The target was a cyclic nucleotide-binding domain-containing protein from Hyphomicrobiales, and the sequence used may be only one domain of it. Proteins of this family typically sense small cyclic nucleotides.

Target sequence: MTLERDIEVLRRVPLFADLPSEPLKLLAFSAEARYLGDRTTLFLQGDRADSSFVVVSGRIDLKRGTRLVASAPPGALIGEVALVIEAERPASAIAAGPSTVIEIRRQTFRRVLEEYPEVVRALQHRLAARLAALSPDLAAAANARSSREG

The binder was a small helical protein of 91 residues.

Starting binder sequence: MSKEERRKRKKRLDIIYLEIILKAQVEYEDYPEEHKEEVLKILKEAMDDLSDDNFDEEKFEKMSPEEQDKIIDLLEKLKDKLSKQLKEVAQ

Predicted starting complex, target first:
């Protein structure tokens, strides 16, 4: 059924790959499917963001103005920042052919963070590693409180 | 202070920290190449600020509720400071 498919899709998202089954099931249970025809706009640059999307099938193009800046295939997570923080969409998201996505709202994700503190620590660790990849100077600062890994 | 209240404050602190880290990454990626060195300097200052012992989990848990509220407010202000500094990089 759709729940089992959604769980499987979420496991393939790198950000969620290390999550235990319980928080993953909660995300999948709360997720909402969206079906997009070709050239359908998912959101516009500048829109306030309160959710992110996982591509289940098809492809979503990300554009700044008319410039294509990324193309999201199945398994990609679009707008991950919106899961945690209020932000504006930095690009428009437009279906490139028929596509299916699942929407994860920030309120849902926050409940997961509140119920499962290990998810917060896993995300902090993963994001700190991404910062460290940008510069050695950031790596030292980002890892200064290693006791915060739990 | 109850265990539940302590957990809520710790969760709040941890989530704000996550917000700052994520914001830093997104903002860095959005800047033109000629500004990235200045952005990295701002990000390094922000990350150094976040490494302050007052944000350490064990130290935070030993603080009074009033001290904990001040530390949470300080972290929110660091998030706002980072946002302001990045916006002033001529973007």
């Amino acid at each position: 059924m759709t729940l089992e498919r959604d769980i499987e899709v979420l496991r393939r998202v790198p950000l969620f790959a290390d999550l235990p089954s319980e928080p993953l099931k909660l995300l999948a249970f709360s997720a909402e499917a969206r079906y997009l025809g070709d050239r359908t706009t998912l959101f516009l640059q500048g829109d306030r963001a309160d959710s992110s999307f996982v591509v289940v099938s098809g492809r979503i193009d990300l554009k700044r103005g008319t410039r294509l800046v990324a193309s999201a295939p199945p398994g990609a997570l679009i707008g991950e920042v919106a899961l945690v923080i209020e932000a504006e969409r930095p690009a428009s998201a437009i279906a490139a052919g028929p596509s299916t996505v699942i929407e994860i709202r920030r309120q849902t994700f926050r409940r997961v963070l509140e119920e499962y503190p290990e998810v917060v620590r896993a995300l902090q660790h993963r994001l700190a590693a991404r910062l460290a990849a940008l510069s050695p100077d950031l790596a030292a600062a980002a890892n200064a409180r290693s006791s915060r890994e739990g | 202070m109850s265990k539940e209240e302590r957990r809520k404050r710790k969760k709040r602190l941890d989530i704000i920290y996550l917000e700052i880290i994520l914001k830093a990454q997104v903002e860095y990626e959005d800047y033109p190449e000629e500004h990235k060195e200045e952005v990295l300097k701002i990000l390094k200052e922000a990350m150094d600020d976040l490494s302050d012992d007052n944000f350490d989990e064990e130290k935070f848990e030993k603080m009074s509720p009033e001290e904990q509220d001040k530390i949470i407010d300080l972290l929110e202000k660091l998030k706002d400071k980072l946002s302001k500094q990045l916006k002033e990089v001529a973007q």

Its first helix did most of the work. On one side of that helix, L18, I21 and L22 lay against a greasy stretch of the target that included L113, L123, L127 and L131, while Y28, further along, rested on the target's L134. Polar contacts sat around this core: the binder's E19 formed a salt bridge with the target's R110, K11 hydrogen-bonded to the backbone of E114, and Q25 hydrogen-bonded to R130. The second helix added L40 and M47, which met the target near L138. The target's surface here was mostly helical, a mixture of leucines, valines and charged residues. Everything said below about shape and binding came from computed models of the complex and how favorable their interfaces looked; nothing was measured.

The first candidate carried two replacements, S51N and E61L. The predicted outcome for binding was an improvement, so both were kept in the parent sequence. S51, on the second helix, had made only slight contact with the target's A141; N51 placed a side-chain hydrogen bond on that residue's backbone. Asparagine's larger polar side chain plausibly helped, but E61L came along with it and touched nothing steadily before or after, so the gain cannot be assigned.

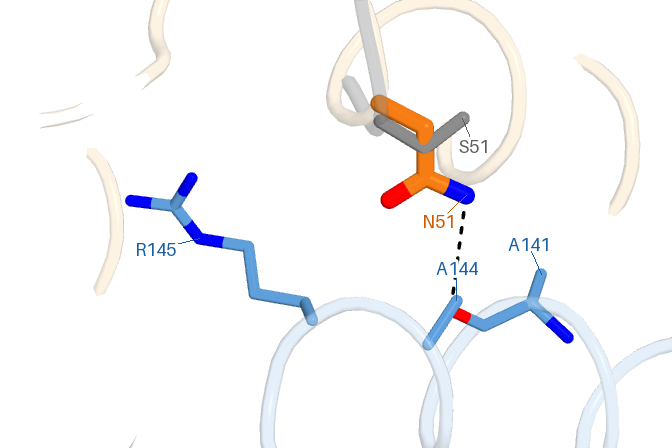
S51N in close-up, with the old side chain in gray, the new one in orange and the target's A141, A144 and R145 in blue. In every panel, a dashed line is a polar contact in that particular model; the text follows the consensus of the predictions, so the two can differ.

The next candidate carried I16E, on the first helix. With E16 in place, the binder was predicted to bind the target far better, and the replacement was kept. Neither side chain had a steady contact with the target, so the contacts at this position do not explain the result. The whole pose shifted, however: the binder's K11 now lay against E114, I15 against R110 and L18 against L127, while contacts made by D14 and Y17 were lost. A charged residue may simply suit a position that does not face the target's greasy surface.

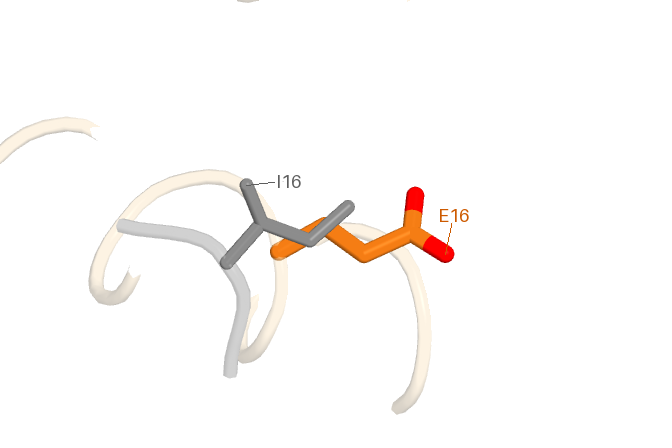
I16E in close-up, where no target residue is close enough to be drawn.

L18V and L40M were then introduced together. In the models, the pair greatly weakened binding to the target, and the parent sequence stayed as it was. L18 had packed against the target's L123, Q124 and L127; V18 kept the two leucines but lost Q124. On the second helix, L40 had rested on L134 and S135, and M40 moved to L131 and L134. M47 also lost its contact with Q124. Valine is smaller than leucine, which may have thinned the packing, though the two replacements were not separated.

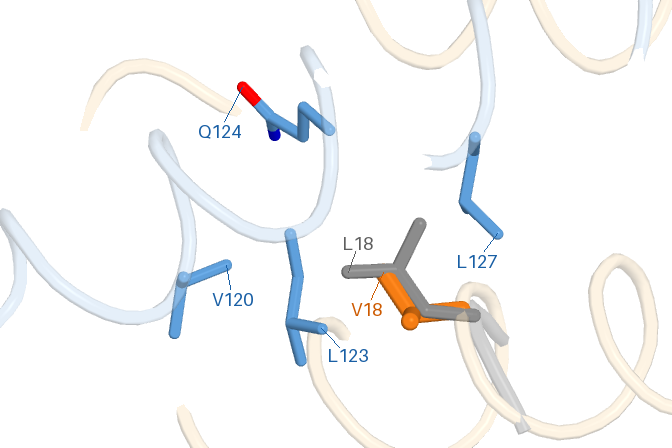
L18V in close-up, with the target's V120, L123, Q124 and L127.

N51V tested the second helix again, this time as a single replacement. The predicted outcome for binding was essentially no change, and the parent sequence was retained. In the shifted pose, N51 had hydrogen-bonded to the target's Q124, whereas V51 made no steady contact. Valine cannot form that side-chain hydrogen bond, so the inference is that this bond contributed little here.

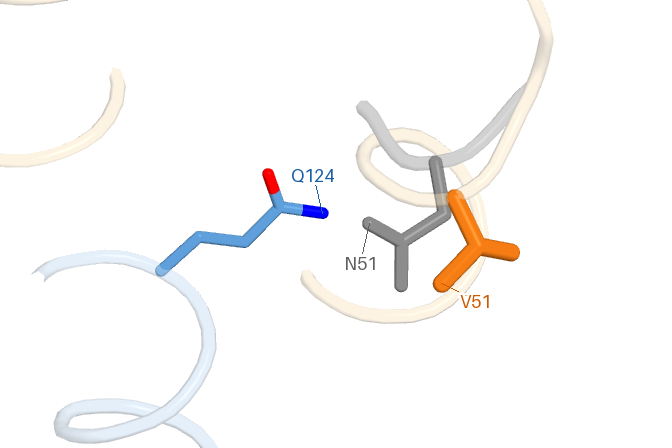
N51V in close-up, with the target's Q124.

The following candidate paired L18Q with M47Q. With both glutamines in place, the binder was predicted to bind the target about as well as before, and neither was carried forward. Q18 still packed on the target's L123, Q124 and L127, and its side chain added hydrogen bonds to the backbone of V120 and Q124. Q47 kept L127 and A128 and hydrogen-bonded to the backbone of Q124. Glutamine is long as well as polar, so the new hydrogen bonds may have offset the loss of greasy surface.

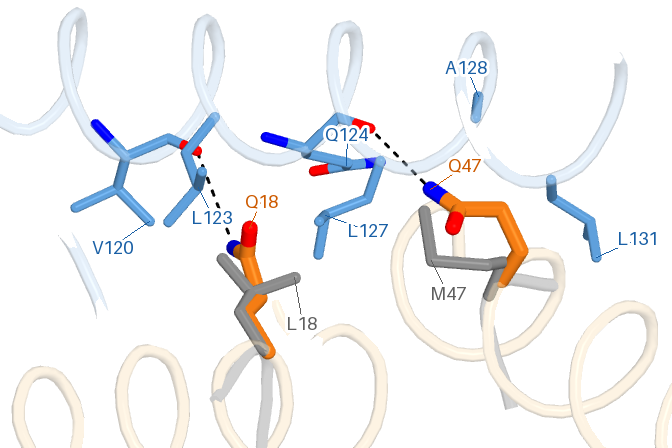
L18Q and M47Q in close-up, with the target's V120, L123, Q124, L127, A128 and L131.

L50S replaced a leucine on the second helix with a small polar residue. By prediction, it left binding to the target about as it was, and the parent sequence did not change. L50 had packed its side chain against the target's Q124. S50 met the same residue through its own backbone instead. Since a contact with Q124 persisted, the leucine side chain was perhaps not essential at this spot.

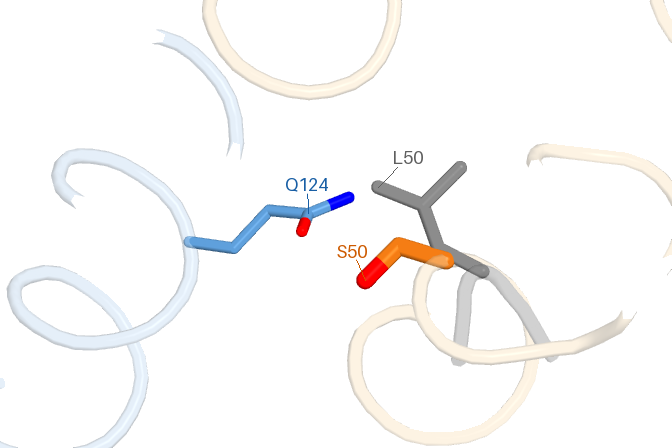
L50S in close-up, with the target's Q124.

K11N and E19M came next, both on the first helix. The predicted outcome for binding was a steep decline, and both were dropped. In the parent, K11 packed on the target's E114 and hydrogen-bonded to its backbone, while E19 lay against I85 and formed the salt bridge with R110. The model of the new pair settled on no reliable pose, so its contacts cannot be read. Methionine carries no charge, which may suit a position beside R110 poorly, but K11N could equally have contributed.

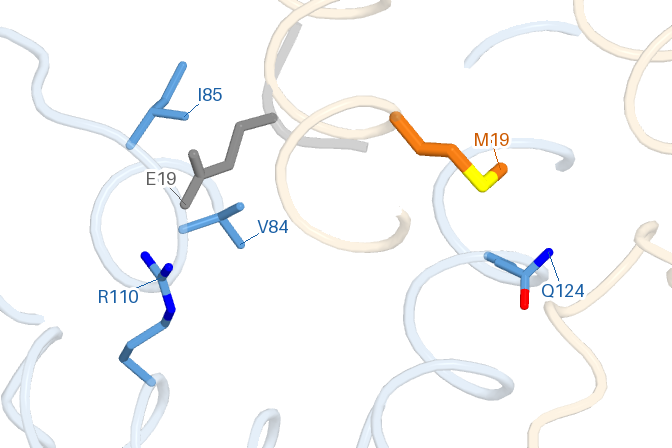
E19M in close-up, laid onto the earlier design's pose, with the target's V84, I85, R110 and Q124.

Q25L and Y28T altered the far part of the first helix. With this pair in place, the binder was predicted to bind the target far worse, and the parent sequence stood. Q25 had hydrogen-bonded to the backbone of the target's L127 and packed on R130 and L134; L25 packed only on L131. Y28 had covered L134, and T28 held nothing steadily. A new salt bridge from the binder's E29 to R130 did not make up the difference. Threonine is small and has no aromatic ring, a likely part of the loss, although the two effects remain entangled.

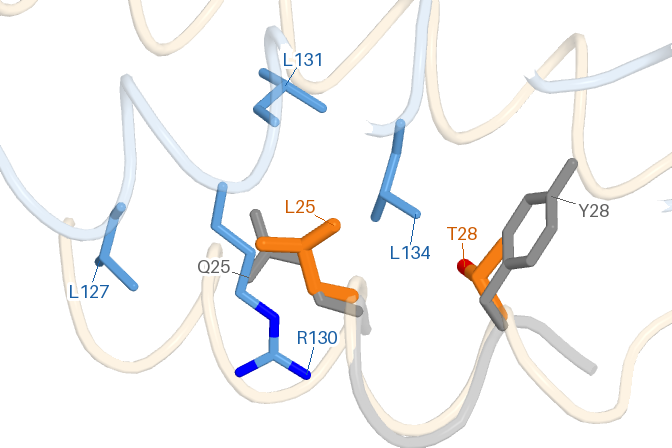
Q25L and Y28T in close-up, with the target's L127, R130, L131 and L134.

K11L was tried with E45Q. In the models, the pair strengthened binding to the target, and both replacements entered the parent sequence. K11 had worked through E114 alone. L11 packed on E114, P117 and V120, and the neighboring I15 gained a contact with V120. A greasy side chain plausibly fits better beside a proline and a valine than a charged one does. Position 45, on the second helix, had no steady contact in either form, so K11L is the likelier source of the gain, though not a proven one.

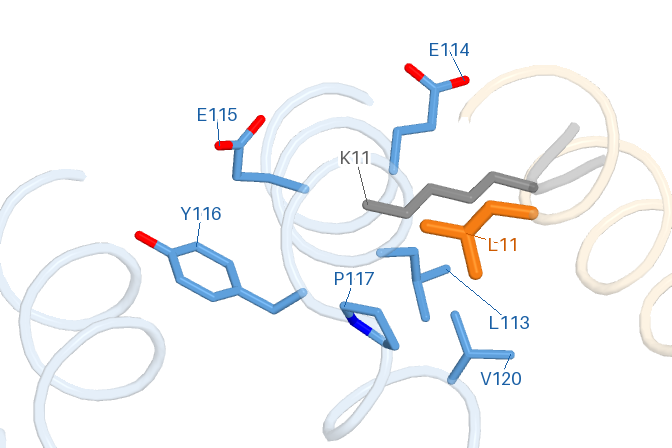
K11L in close-up, with the target's L113, E114, E115, Y116, P117 and V120.

L40I was a single, conservative replacement on the second helix. The predicted outcome for binding was virtually no change, and leucine stayed in the parent sequence. L40 had packed on the target's L134, and I40 did the same. The two side chains are equally greasy and of the same size, which probably accounts for the even result.

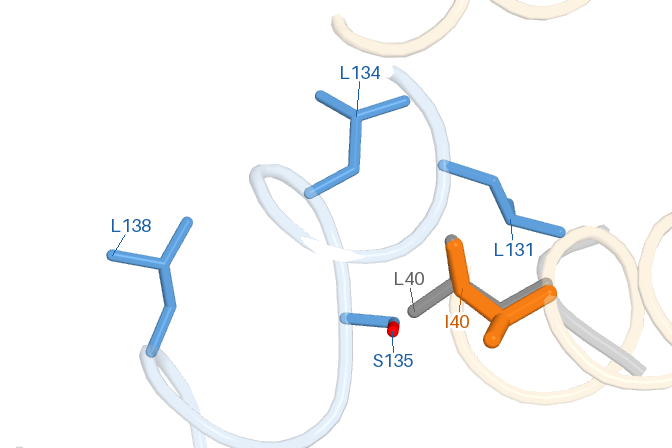
L40I in close-up, with the target's L131, L134, S135 and L138.

E19Y and K44R formed the next candidate. With both in place, the binder was predicted to bind the target far worse, and neither was kept. E19 had held I85 and the salt bridge with R110, and K44, on the second helix, had packed on the target's L138. The model offered no dependable placement for the new residues. Tyrosine is bulky and uncharged, so it may be a poor substitute at position 19, but K44R was not tested apart from it.

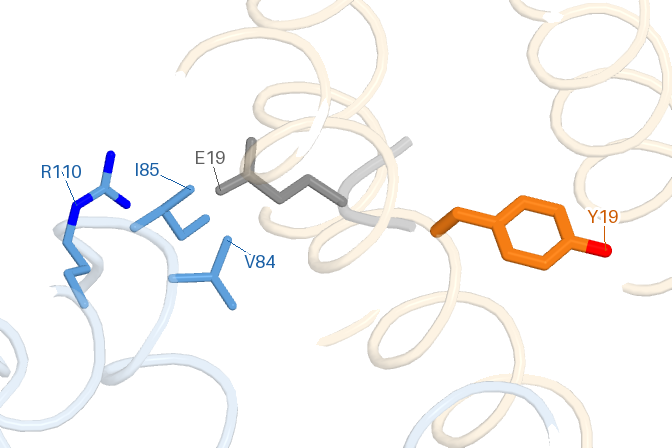
E19Y in close-up, with the target's V84, I85 and R110.

E19A and Y28R followed. According to the models, they greatly weakened binding to the target, and the parent sequence was unchanged. The parent's contacts at stake were E19 with I85 and R110, and Y28 with L134. Once more the pose could not be trusted enough to list new ones. Alanine has neither charge nor reach, and arginine puts a charge where an aromatic ring had met a leucine; either could have done the harm.

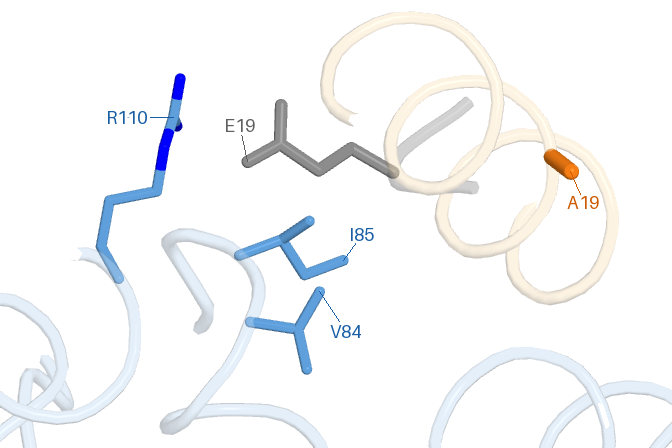
E19A in close-up, laid onto the earlier design's pose, with the target's V84, I85 and R110.

E19D and L22V each shortened a side chain on the first helix. The predicted outcome for binding was a severe decline, and both were set aside. D19 still touched I85 but lost the salt bridge with R110. L22 had packed on the target's V81, V84, I85, L127 and R130; V22 kept only V84, I85 and L127. The pose shifted, and L11, Q25 and M47 each lost a contact. The shared inference is reduced reach, with no way to divide the blame.

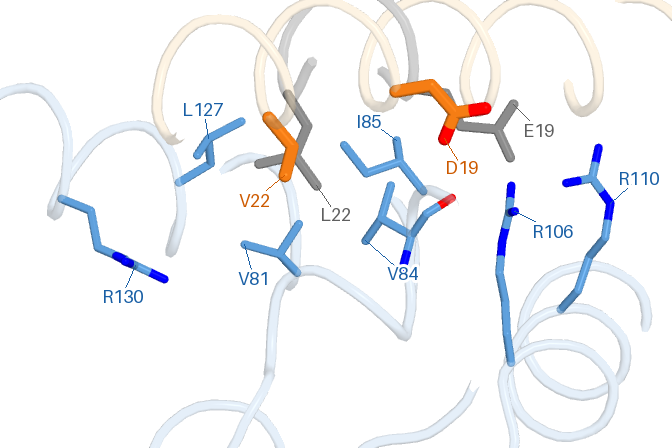
L22V and E19D in close-up, with the target's V81, V84, I85, R106, R110, L127 and R130.

R12Y was combined with L18Q. With the two in place, the binder was predicted to bind the target far worse, and the parent sequence held. R12 had made only a slight contact with R110, while Y12 packed on V84 and V120. Q18, however, now met L127 and L131 and no longer touched L123 or Q124, and L11 lost P117. Here glutamine's polar side chain lay against leucines without a listed hydrogen bond, a plausible weakness, but R12Y may also have disturbed the fit.

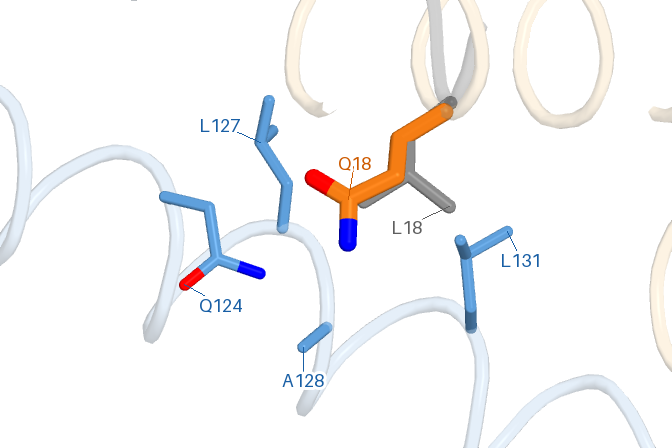
L18Q in close-up, with the old binder laid onto the new pose and the target's Q124, L127, A128 and L131.

E16D and I21A were introduced together on the first helix. By prediction, they sharply weakened binding to the target, and neither was adopted. Position 16 touched nothing steadily in either form. I21 had packed on the target's L127, and A21 lost that contact. The pose shifted, and Q25, L40 and M47 each lost a contact too. Alanine is probably too small to fill isoleucine's place, though E16D cannot be excluded as a contributor.

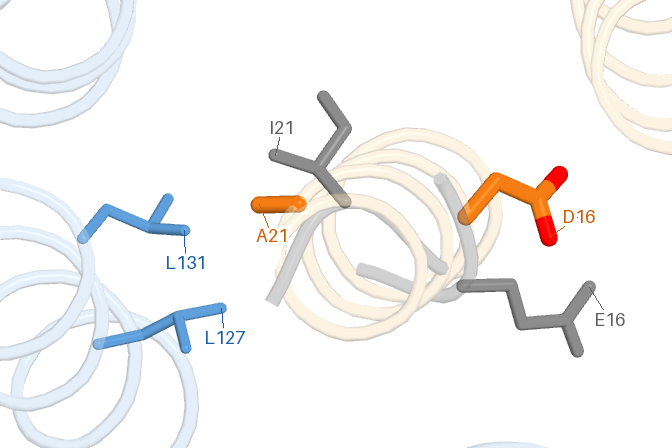
I21A and E16D in close-up, with the old binder laid onto the new pose and the target's L127 and L131.

E19K was paired with K41E. The predicted outcome for binding was little or no change, and the parent sequence was kept. K19 still packed on I85, but its positive charge now sat near that of the target's R110, where a salt bridge had been. K41E had no steady contact before or after. The binder's F55 gained contacts with V120 and R121, while Q25 lost R130. Like charges should repel, so the contacts do not readily explain why this candidate held level.

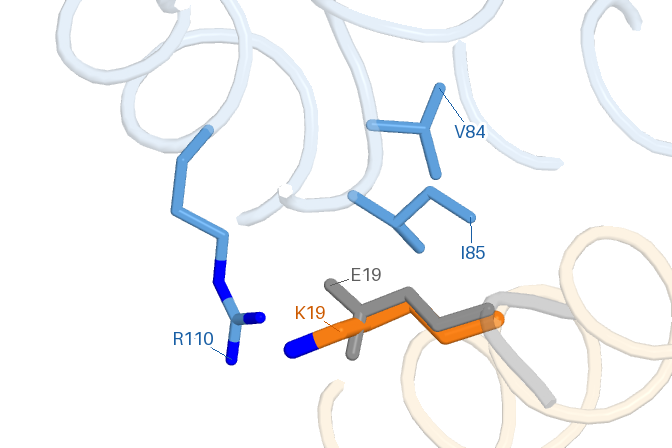
E19K in close-up, with the target's V84, I85 and R110.

The best design overall was therefore the parent sequence carrying K11L, I16E, E45Q, S51N and E61L, predicted to bind far better than the starting binder.

Final binder sequence: MSKEERRKRKLRLDIEYLEIILKAQVEYEDYPEEHKEEVLKILKQAMDDLNDDNFDEEKFLKMSPEEQDKIIDLLEKLKDKLSKQLKEVAQ

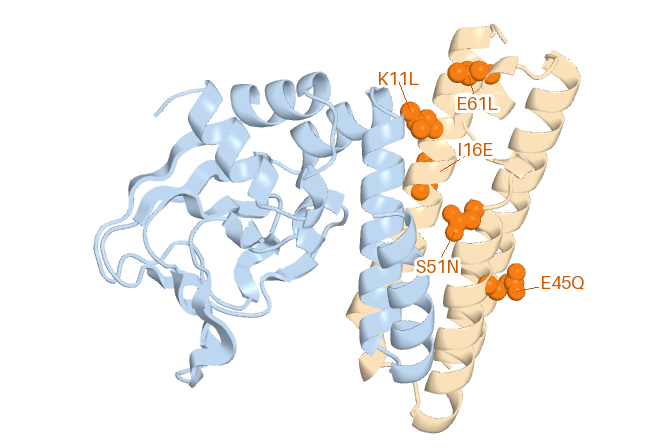
The whole final complex, with the target in pale blue, the binder in pale orange and the side chains that differ from the start as orange spheres.

What the predictions favor is a first helix that presents a continuous greasy face to the target. Position 11 seems to want a greasy residue such as leucine, facing P117 and V120. Positions 18, 21 and 22 carry the core against L123, Q124 and L127, and the smaller residues tried there all appeared in candidates that fell sharply, always with a partner. Glutamine at 18 held level in one pairing and failed in another, so leucine is the safer choice.

Position 19, beside I85 and R110, is best left as glutamate. Methionine, tyrosine, alanine and aspartate all came with large predicted losses, each alongside another replacement. Lysine held level, so the salt bridge alone cannot be the whole story; a long, charged side chain is the tentative rule. Tyrosine at 28, against L134, is also worth keeping, since threonine and arginine both featured in poor candidates, as is glutamine at 25.

The second helix looked more forgiving. Isoleucine served as well as leucine at 40, serine was tolerated at 50 and valine at 51, and glutamine at 47 passed in its one pairing. Away from the contact surface, glutamate at 16 brought a large predicted gain by itself, so a greasy residue there is best avoided. The broad advice is to keep the greasy face full, to be wary of shortening its side chains, and to test replacements singly wherever a pair has left the cause unclear.